Reshaping a minibinder against UGT-50

The target, from Caenorhabditis putative UDP-glucuronosyltransferase UGT-50, isoform b: MHYSQMRWMFFCLTALLHGSFIVNAAKILVYCPSISKSHVLLCSKYADLLHNAGHDTVLFIPSYSKLLDNYDGAKHAKVWRLHNVTEAYDTKLGTLANVMENSHIGFIDRLTFDADFWIDMCADLLGKLPEMQHIIDYKFDLVIYNEIDPCTPAIVRLFNIPKTVLLSSEAIMDKVAWNLGKPMTTFAES

The starting binder, 65 residues long: NDKEELLLFLIFIEFLEEGLATKVERKMFEAFLKRFVKKNKKNKDPDIRKVYEKAKKVLEKEEKK

Here is the predicted structure of the unmutated complex.
């Protein structure tokens, strides 16, 4: 048996076993605006992990940073992009970072200090809603999100996604399984 | 994108009213809504007035908690 045939047979066998055990296989959206390279890489890592676990996983990267317009680290998960979301993310972020670098305020206070910046980015994304109809039509079961992104509530409501999981833990697989197996709506608890 | 911004604030209000926001999200949405209320105290645009009144109501309710 050739090495490539052995890999193919192993892949097919693991897919069949996952299909047999996955009663609650889900359509999972990993919501990942391109705010930084490290953020996109983290999103990509978890998207591939969830894909390899047998979920129908899409890494969605709306382009905030032009420098990261085609950047991701995903090797297995499907990647959906939205280009030209905003004109001035990199310029505005650089300006705000210079002001905030000399401040002693906490991270959450920094977000509220520059509230117009984050609200404007989200409003720009929502202005592209007609270009996102295919995401709505896909009917995702669960969204993976960053808690500090003010656009996630809009993604939840406008894409009609019933369940959410924070992107912040190595236990992401356990959190996903728990939420899929428990229809309770405790997503608002931190 | 004034229309999209108002929609976003309405969604924040809904999340606060329904208890859907995390502790971090609640602090963030309240801060955004307080800024919006302060900014639009005298704005007479009818769409802004509707969101303004809803924002004031939910912020008053959150203060009582």
């Amino acid at each position: 048996m050739h090495y490539s045939q052995m890999r193919w047979m192993f892949f097919c066998l693991t897919a069949l076993l996952h299909g047999s055990f996955i009663v609650n296989a889900a359509k999972i959206l990993v919501y990942c605006p391109s705010i930084s390279k490290s953020h996109v890489l983290l999103c990509s890592k978890y998207a591939d992990l969830l894909h390899n676990a047998g979920h129908d996983t899409v890494l969605f990267i709306p382009s905030y940073s032009k420098l990261l317009d085609n950047y991701d680290g995903a090797k297995h998960a499907k990647v959906w992009r939205l280009h030209n979301v905003t004109e001035a993310y990199d310029t505005k972020l650089g300006t705000l970072a210079n002001v905030m670098e000399n401040s002693h305020i906490g991270f959450i206070d920094r977000l509220t200090f520059d509230a117009d910046f984050w609200i404007d980015m989200c409003a720009d994304l929502l202005g592209k809603l007609p270009e996102m109809q295919h995401i709505i039509d896909y009917k995702f079961d669960l969204v993976i999100y960053n808690e500090i992104d003010p656009c996630t509530p809009a993604i939840v409501r406008l894409f009609n996604i019933p369940k959410t999981v924070l992107l912040s833990s190595e236990a992401i697989m356990d959190k996903v399984a728990w939420n899929l197996g428990k229809p309770m709506t405790t997503f608002a608890e931190s | 994108n004034d229309k999209e911004e108002l929609l976003l604030f309405l969604i924040f209000i809904e999340f606060l009213e329904e208890g859907l926001a995390t502790k971090v999200e609640r602090k963030m949405f309240e801060a955004f809504l307080k800024r919006f209320v302060k900014k639009n105290k005298k704005n007479k645009d009818p769409d802004i007035r509707k969101v303004y009144e809803k924002a004031k109501k939910v912020l008053e309710k959150e203060e009582k908690k």

Two binder helices lie across target residues 107–127 and 147–158. There the target offers a nonpolar patch, including Ile119, Cys122, Pro150 and Pro153, alongside the charges of Asp116, Asp120, Glu147 and Arg157. All structures and effects on binding here are computed, and none has been tested experimentally. Each mutant is made from, and compared with, the best design so far: the template.

1. How do the swaps E14A and M28A alter the interaction? Prediction: it is greatly diminished. The template's Glu14 forms a salt bridge with target Arg157, while its Met28 rests on target Leu111 and Pro150. The mutant has no reliable placement. Alanine offers neither charge nor reach, so either loss could be responsible.

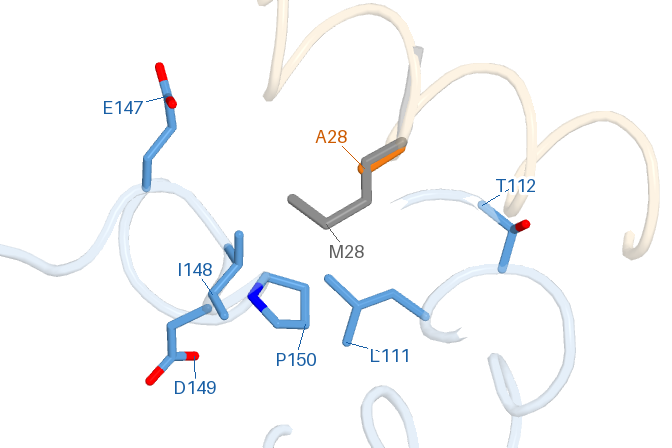
M28A overlaid on the template's pose near target Leu111 and Pro150, with the old side chain gray, the new one orange and target residues blue. Here and below, any dashes link polar atoms that lie close in one sampled model; a bond that most other predictions lack is treated as absent in the text.

2. Is the E14D, E25V mutant a better binder than the template? Prediction: no, it is far poorer. Binder Asp14 keeps the charge that faces target Arg157, on a shorter arm, and Val25 replaces a glutamate that only grazes target Tyr145. With no dependable model of the complex, the contacts cannot explain so large a drop.

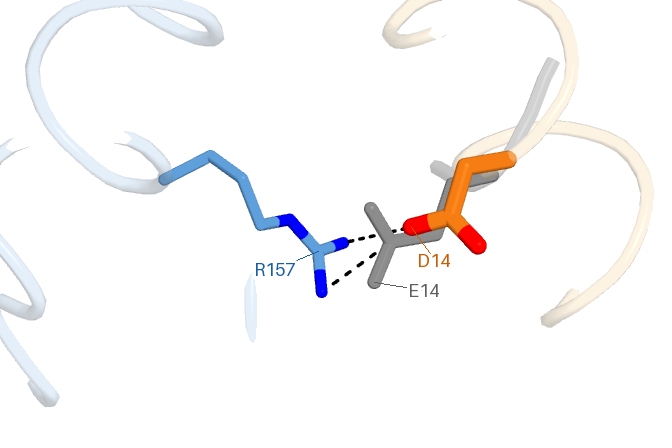
E14D beside target Arg157.

3. What happens to binding if we introduce N1M and R35N? Prediction: it falls sharply. The template's Asn1 hydrogen-bonds to target Asp124, and its Arg35 pairs with target Asp116. The swaps remove a polar side chain and a charge at once, and the mutant's position is uncertain, so neither can be blamed alone.

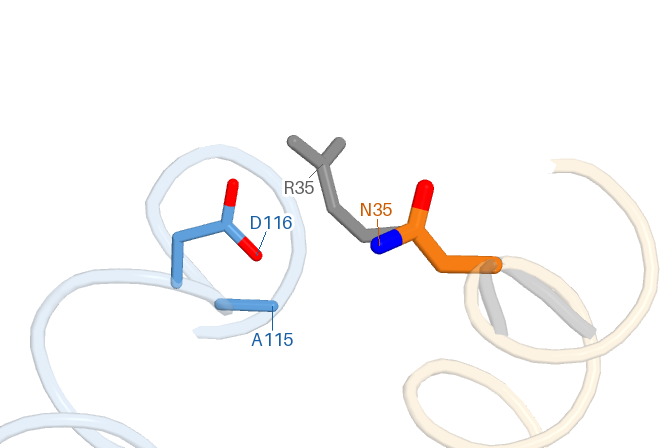
R35N overlaid on the template's pose near target Ala115 and Asp116.

4. How do A31N and F32W change the interaction? Prediction: it is much weakened. Binder Ala31 sits against target Thr112, and binder Phe32 against target Ala115, Ile119 and Pro150. No convincing arrangement emerges for the mutant. Both replacements are larger, so crowding is a plausible cause.

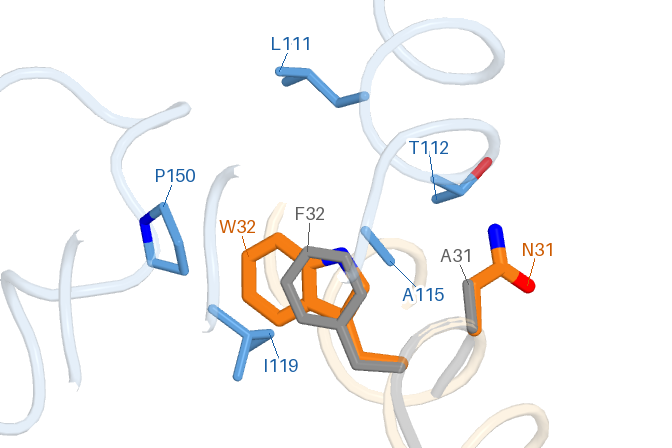
F32W and A31N overlaid on the template's pose near target Thr112, Ala115, Ile119 and Pro150.

5. Does the V24I, E25Q mutant bind better than the template? Prediction: yes, it is the better binder. Its Ile24 keeps valine's contact with target Glu147 and also reaches target Phe107. Its Gln25 trades a glancing contact with target Tyr145 for packing against target Phe187, and its Thr22 now meets Glu147. Extra nonpolar contact and less negative charge near that glutamate may both help. This mutant becomes the template.

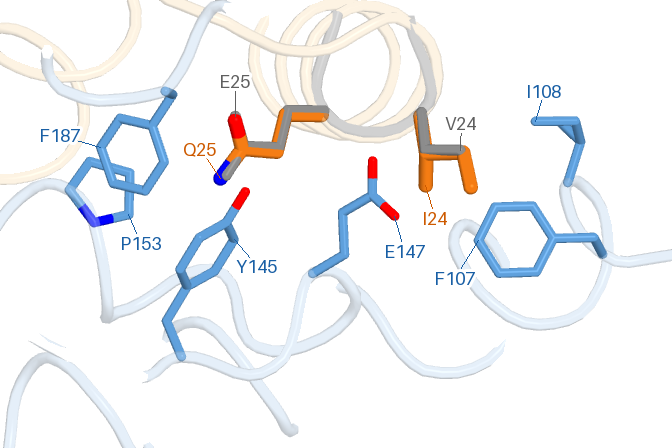
V24I and E25Q among target Phe107, Tyr145, Glu147 and Phe187.

6. Where does binding go with F9Y and E14R? Prediction: it decreases steeply. Binder Tyr9 adds a hydroxyl to a ring that lay on target Ile119, while Arg14 puts a positive charge opposite target Arg157. Repulsion in place of a salt bridge is a likely cause, though the mutant cannot be placed with confidence and tyrosine may contribute.

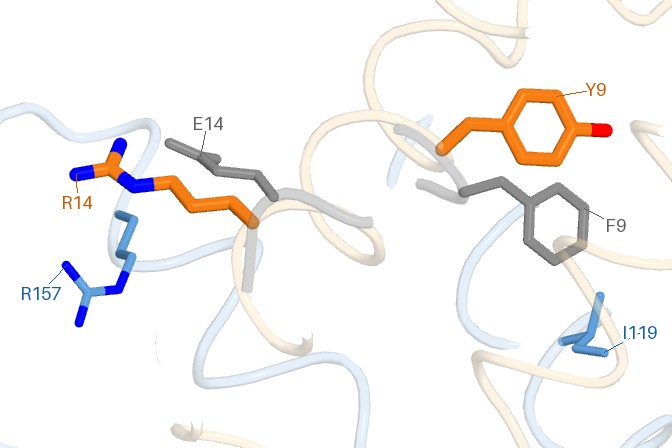
E14R and F9Y with target Arg157 and Ile119.

7. What do M28Q and R35Q do to the interaction? Prediction: it is greatly diminished. The template's Met28 nestles among target Leu111, Ile148 and Pro150, nonpolar surroundings that probably suit an amide poorly. Binder Gln35 also gives up the charge that paired with target Asp116. No trustworthy complex results, and the two effects remain entangled.

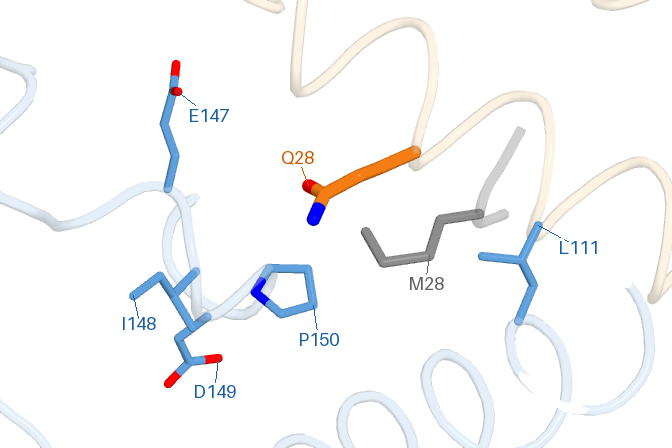
M28Q near target Leu111, Ile148 and Pro150.

8. Is the E5K, F29Y version an improvement on the template? Prediction: yes, it binds better. Binder Glu5 sat close to the like charge of target Asp120; Lys5 forms a salt bridge with it, keeps target Ile119 and adds target Ala123. Binder Tyr29 lies on target Pro153, as phenylalanine did. Nearby, binder Phe12 gains Pro153 and Met28 loses target Pro150. Turning repulsion into attraction is the natural explanation, although the swaps are not tested separately. Both are carried forward.

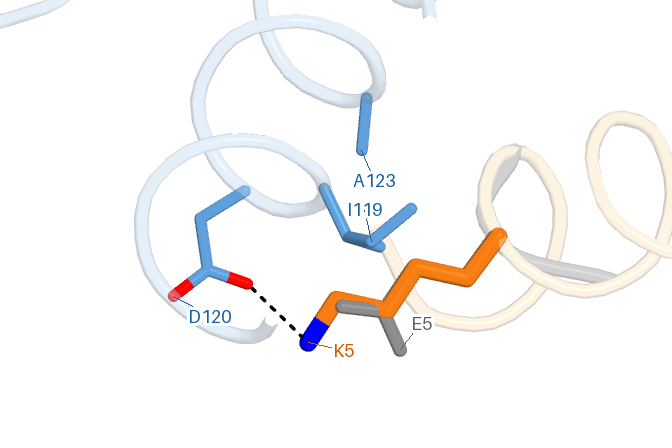
E5K with target Ile119, Asp120 and Ala123.

9. Suppose we introduce F12Y and R35N: what happens to binding? Prediction: it increases. Binder Tyr12 keeps the ring against target Ile119 and Pro153 and hydrogen-bonds to the backbone of target Pro150, giving its hydroxyl a partner in largely nonpolar surroundings. Binder Asn35 replaces the salt bridge to target Asp116 with a hydrogen bond and touches target Ala115, while binder Phe32 gains target Thr112 and Trp118. Mutant 3 also carried R35N, so its drop may reflect N1M or the earlier template. Both swaps join the template.

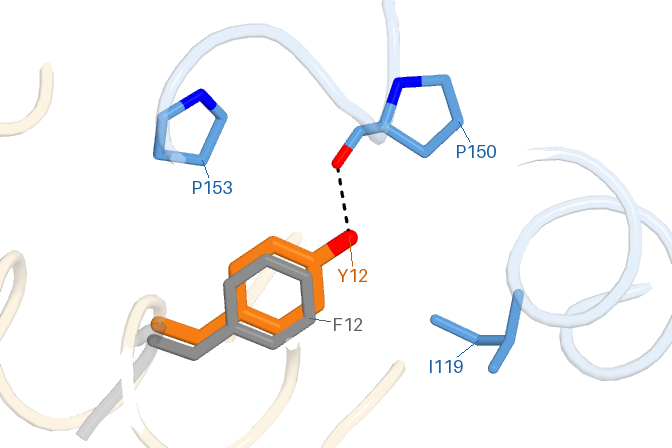
F12Y with target Ile119, Pro150 and Pro153.

10. How is the interaction altered by L8N and Q25M? Prediction: it is severely weakened. The template's Leu8 covers target Ile119 and Cys122, and its Gln25 now lies against target Glu147. The swaps put a polar group on a greasy surface and a greasy group beside a charge. Either mismatch could explain why the mutant finds no clear seat.

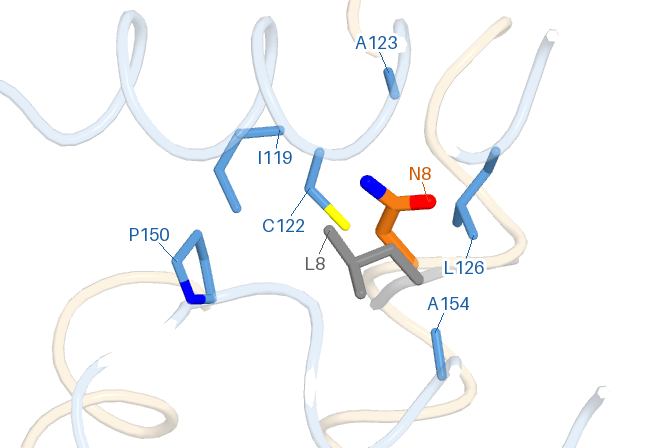
L8N overlaid on the template's pose near target Ile119 and Cys122.

11. Does the E14K, Q25L mutant outdo the template? Prediction: no, it is a much poorer binder. It docks differently: binder Lys14 leaves target Arg157 for a salt bridge with target Asp116 and contact with Ile119, while binder Leu25 moves from target Glu147 to Ala154. Repulsion from Arg157 may drive the rearrangement. Notice that a new salt bridge need not mean a better interface.

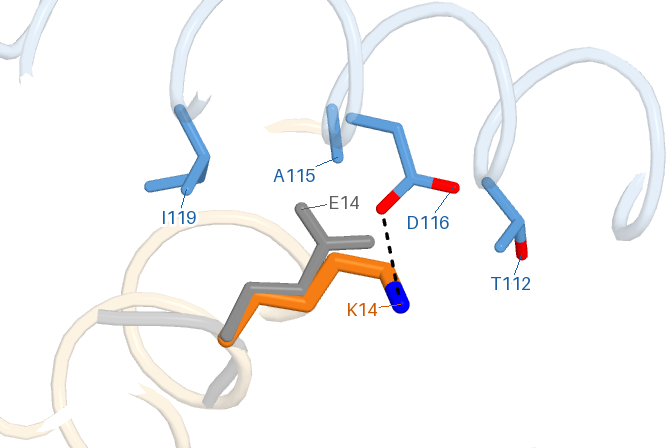
E14K near target Asp116 and Ile119, with the template overlaid on the mutant's pose.

12. What becomes of binding with F15V and T22V? Prediction: it decreases. Binder Phe15 covered target Pro153 and Val156, whereas the smaller Val15 just brushes Pro153 and Arg157. Binder Val22 lacks the hydroxyl that bonded to target Glu147, and only skims target Leu166. The binder shifts, and its Met28, Ala31 and Phe32 all lose target Thr112, suggesting that one or both original residues help hold the second helix in place.

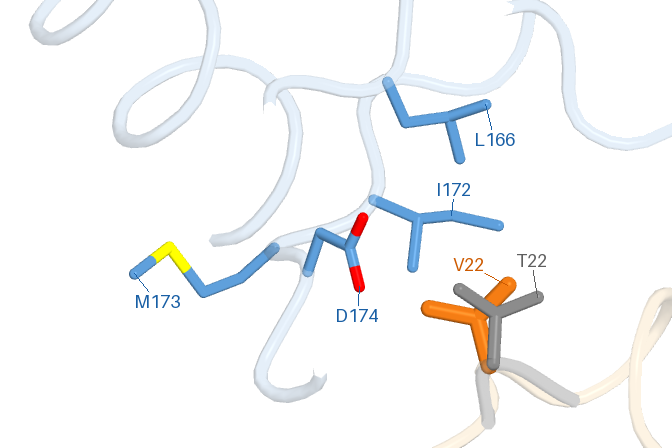
T22V near target Leu166, Ile172 and Met173, with the template overlaid on the mutant's pose.

13. How do L8M and K27Q affect the interaction? Prediction: they leave it about the same. Binder Met8 keeps target Cys122 and exchanges Ile119 for Leu126 and Ala154, while binder Gln27 rests on target Ile108 as lysine did. Small gains and losses elsewhere seem to cancel. Methionine's nonpolar chain apparently serves in place of leucine, and we keep the template.

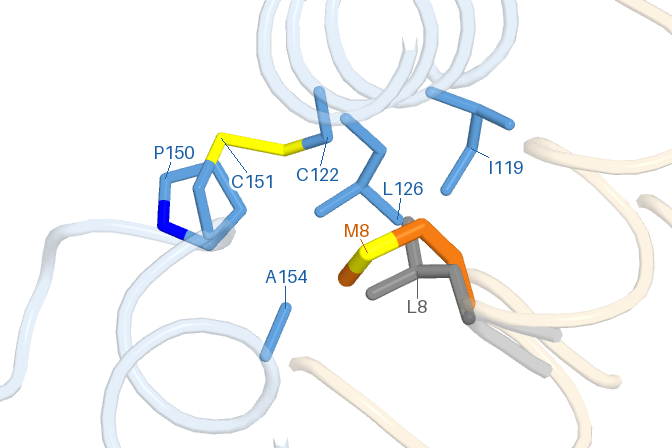
L8M among target Ile119, Cys122, Leu126 and Ala154.

14. Is the L7I, E14D mutant better than the template? Prediction: no, they are on par. Binder Ile7 loses leucine's contact with target Leu158, but Asp14 preserves the salt bridge to target Arg157. Here charge seems to matter more than length, which points to E25V or the earlier template as the trouble in mutant 2. The template stands.

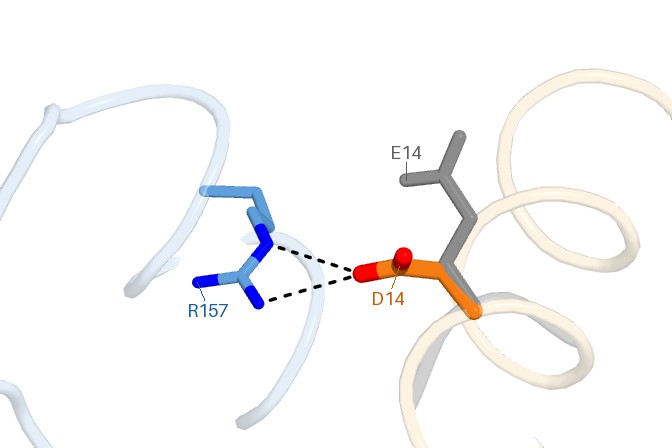
E14D alongside target Arg157.

15. What happens to binding with N1W and L8K? Prediction: it drops a long way. Binder Trp1 replaces the asparagine bonded to target Asp124, and Lys8 brings a charge to nonpolar target Ile119 and Cys122. The model settles on no definite complex. Burying that charge would be costly, though tryptophan may share the blame.

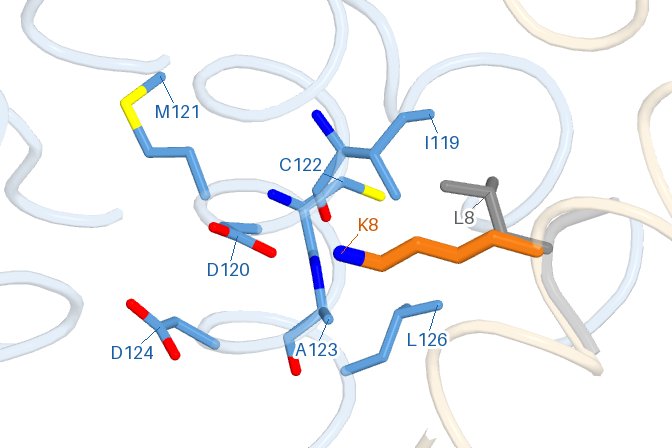
L8K overlaid on the template's pose near target Ile119, Cys122 and Leu126.

The best design overall is mutant 9, carrying E5K, F12Y, V24I, E25Q, F29Y and R35N. It has a confidently modelled interface and is predicted to bind far better than the start.

Its sequence: NDKEKLLLFLIYIEFLEEGLATKIQRKMYEAFLKNFVKKNKKNKDPDIRKVYEKAKKVLEKEEKK

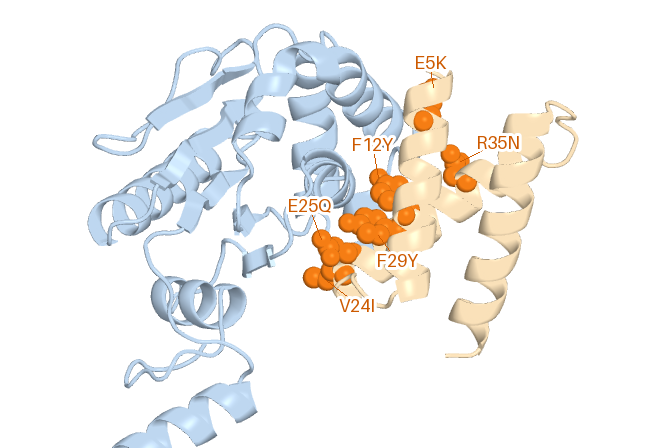
The final complex, with the target pale blue, the binder pale orange and side chains that differ from the start as orange spheres.

So what does this target want? Every swap came in a pair, so these preferences are inferences. The predictions favor a nonpolar core on the binder: leucine or methionine at 8, phenylalanine at 15 and 32, isoleucine at 24, methionine at 28 and a small residue at 31. Tyrosine suits 12, where it can bond to the target's backbone, and is accommodated at 29.

Around that core, they favor a positive charge at binder position 5 for target Asp120 and an acid at 14 for target Arg157. Binder Thr22 and Gln25 suit target Glu147, Asn1 suits target Asp124, and Asn35 can serve target Asp116. They argue against polar or charged residues at 8, shrinking 15 or 28, an amide at 28, extra bulk at 31 and 32, nonpolar replacements at 1, 22 and 25, and removing or reversing the charge at 14.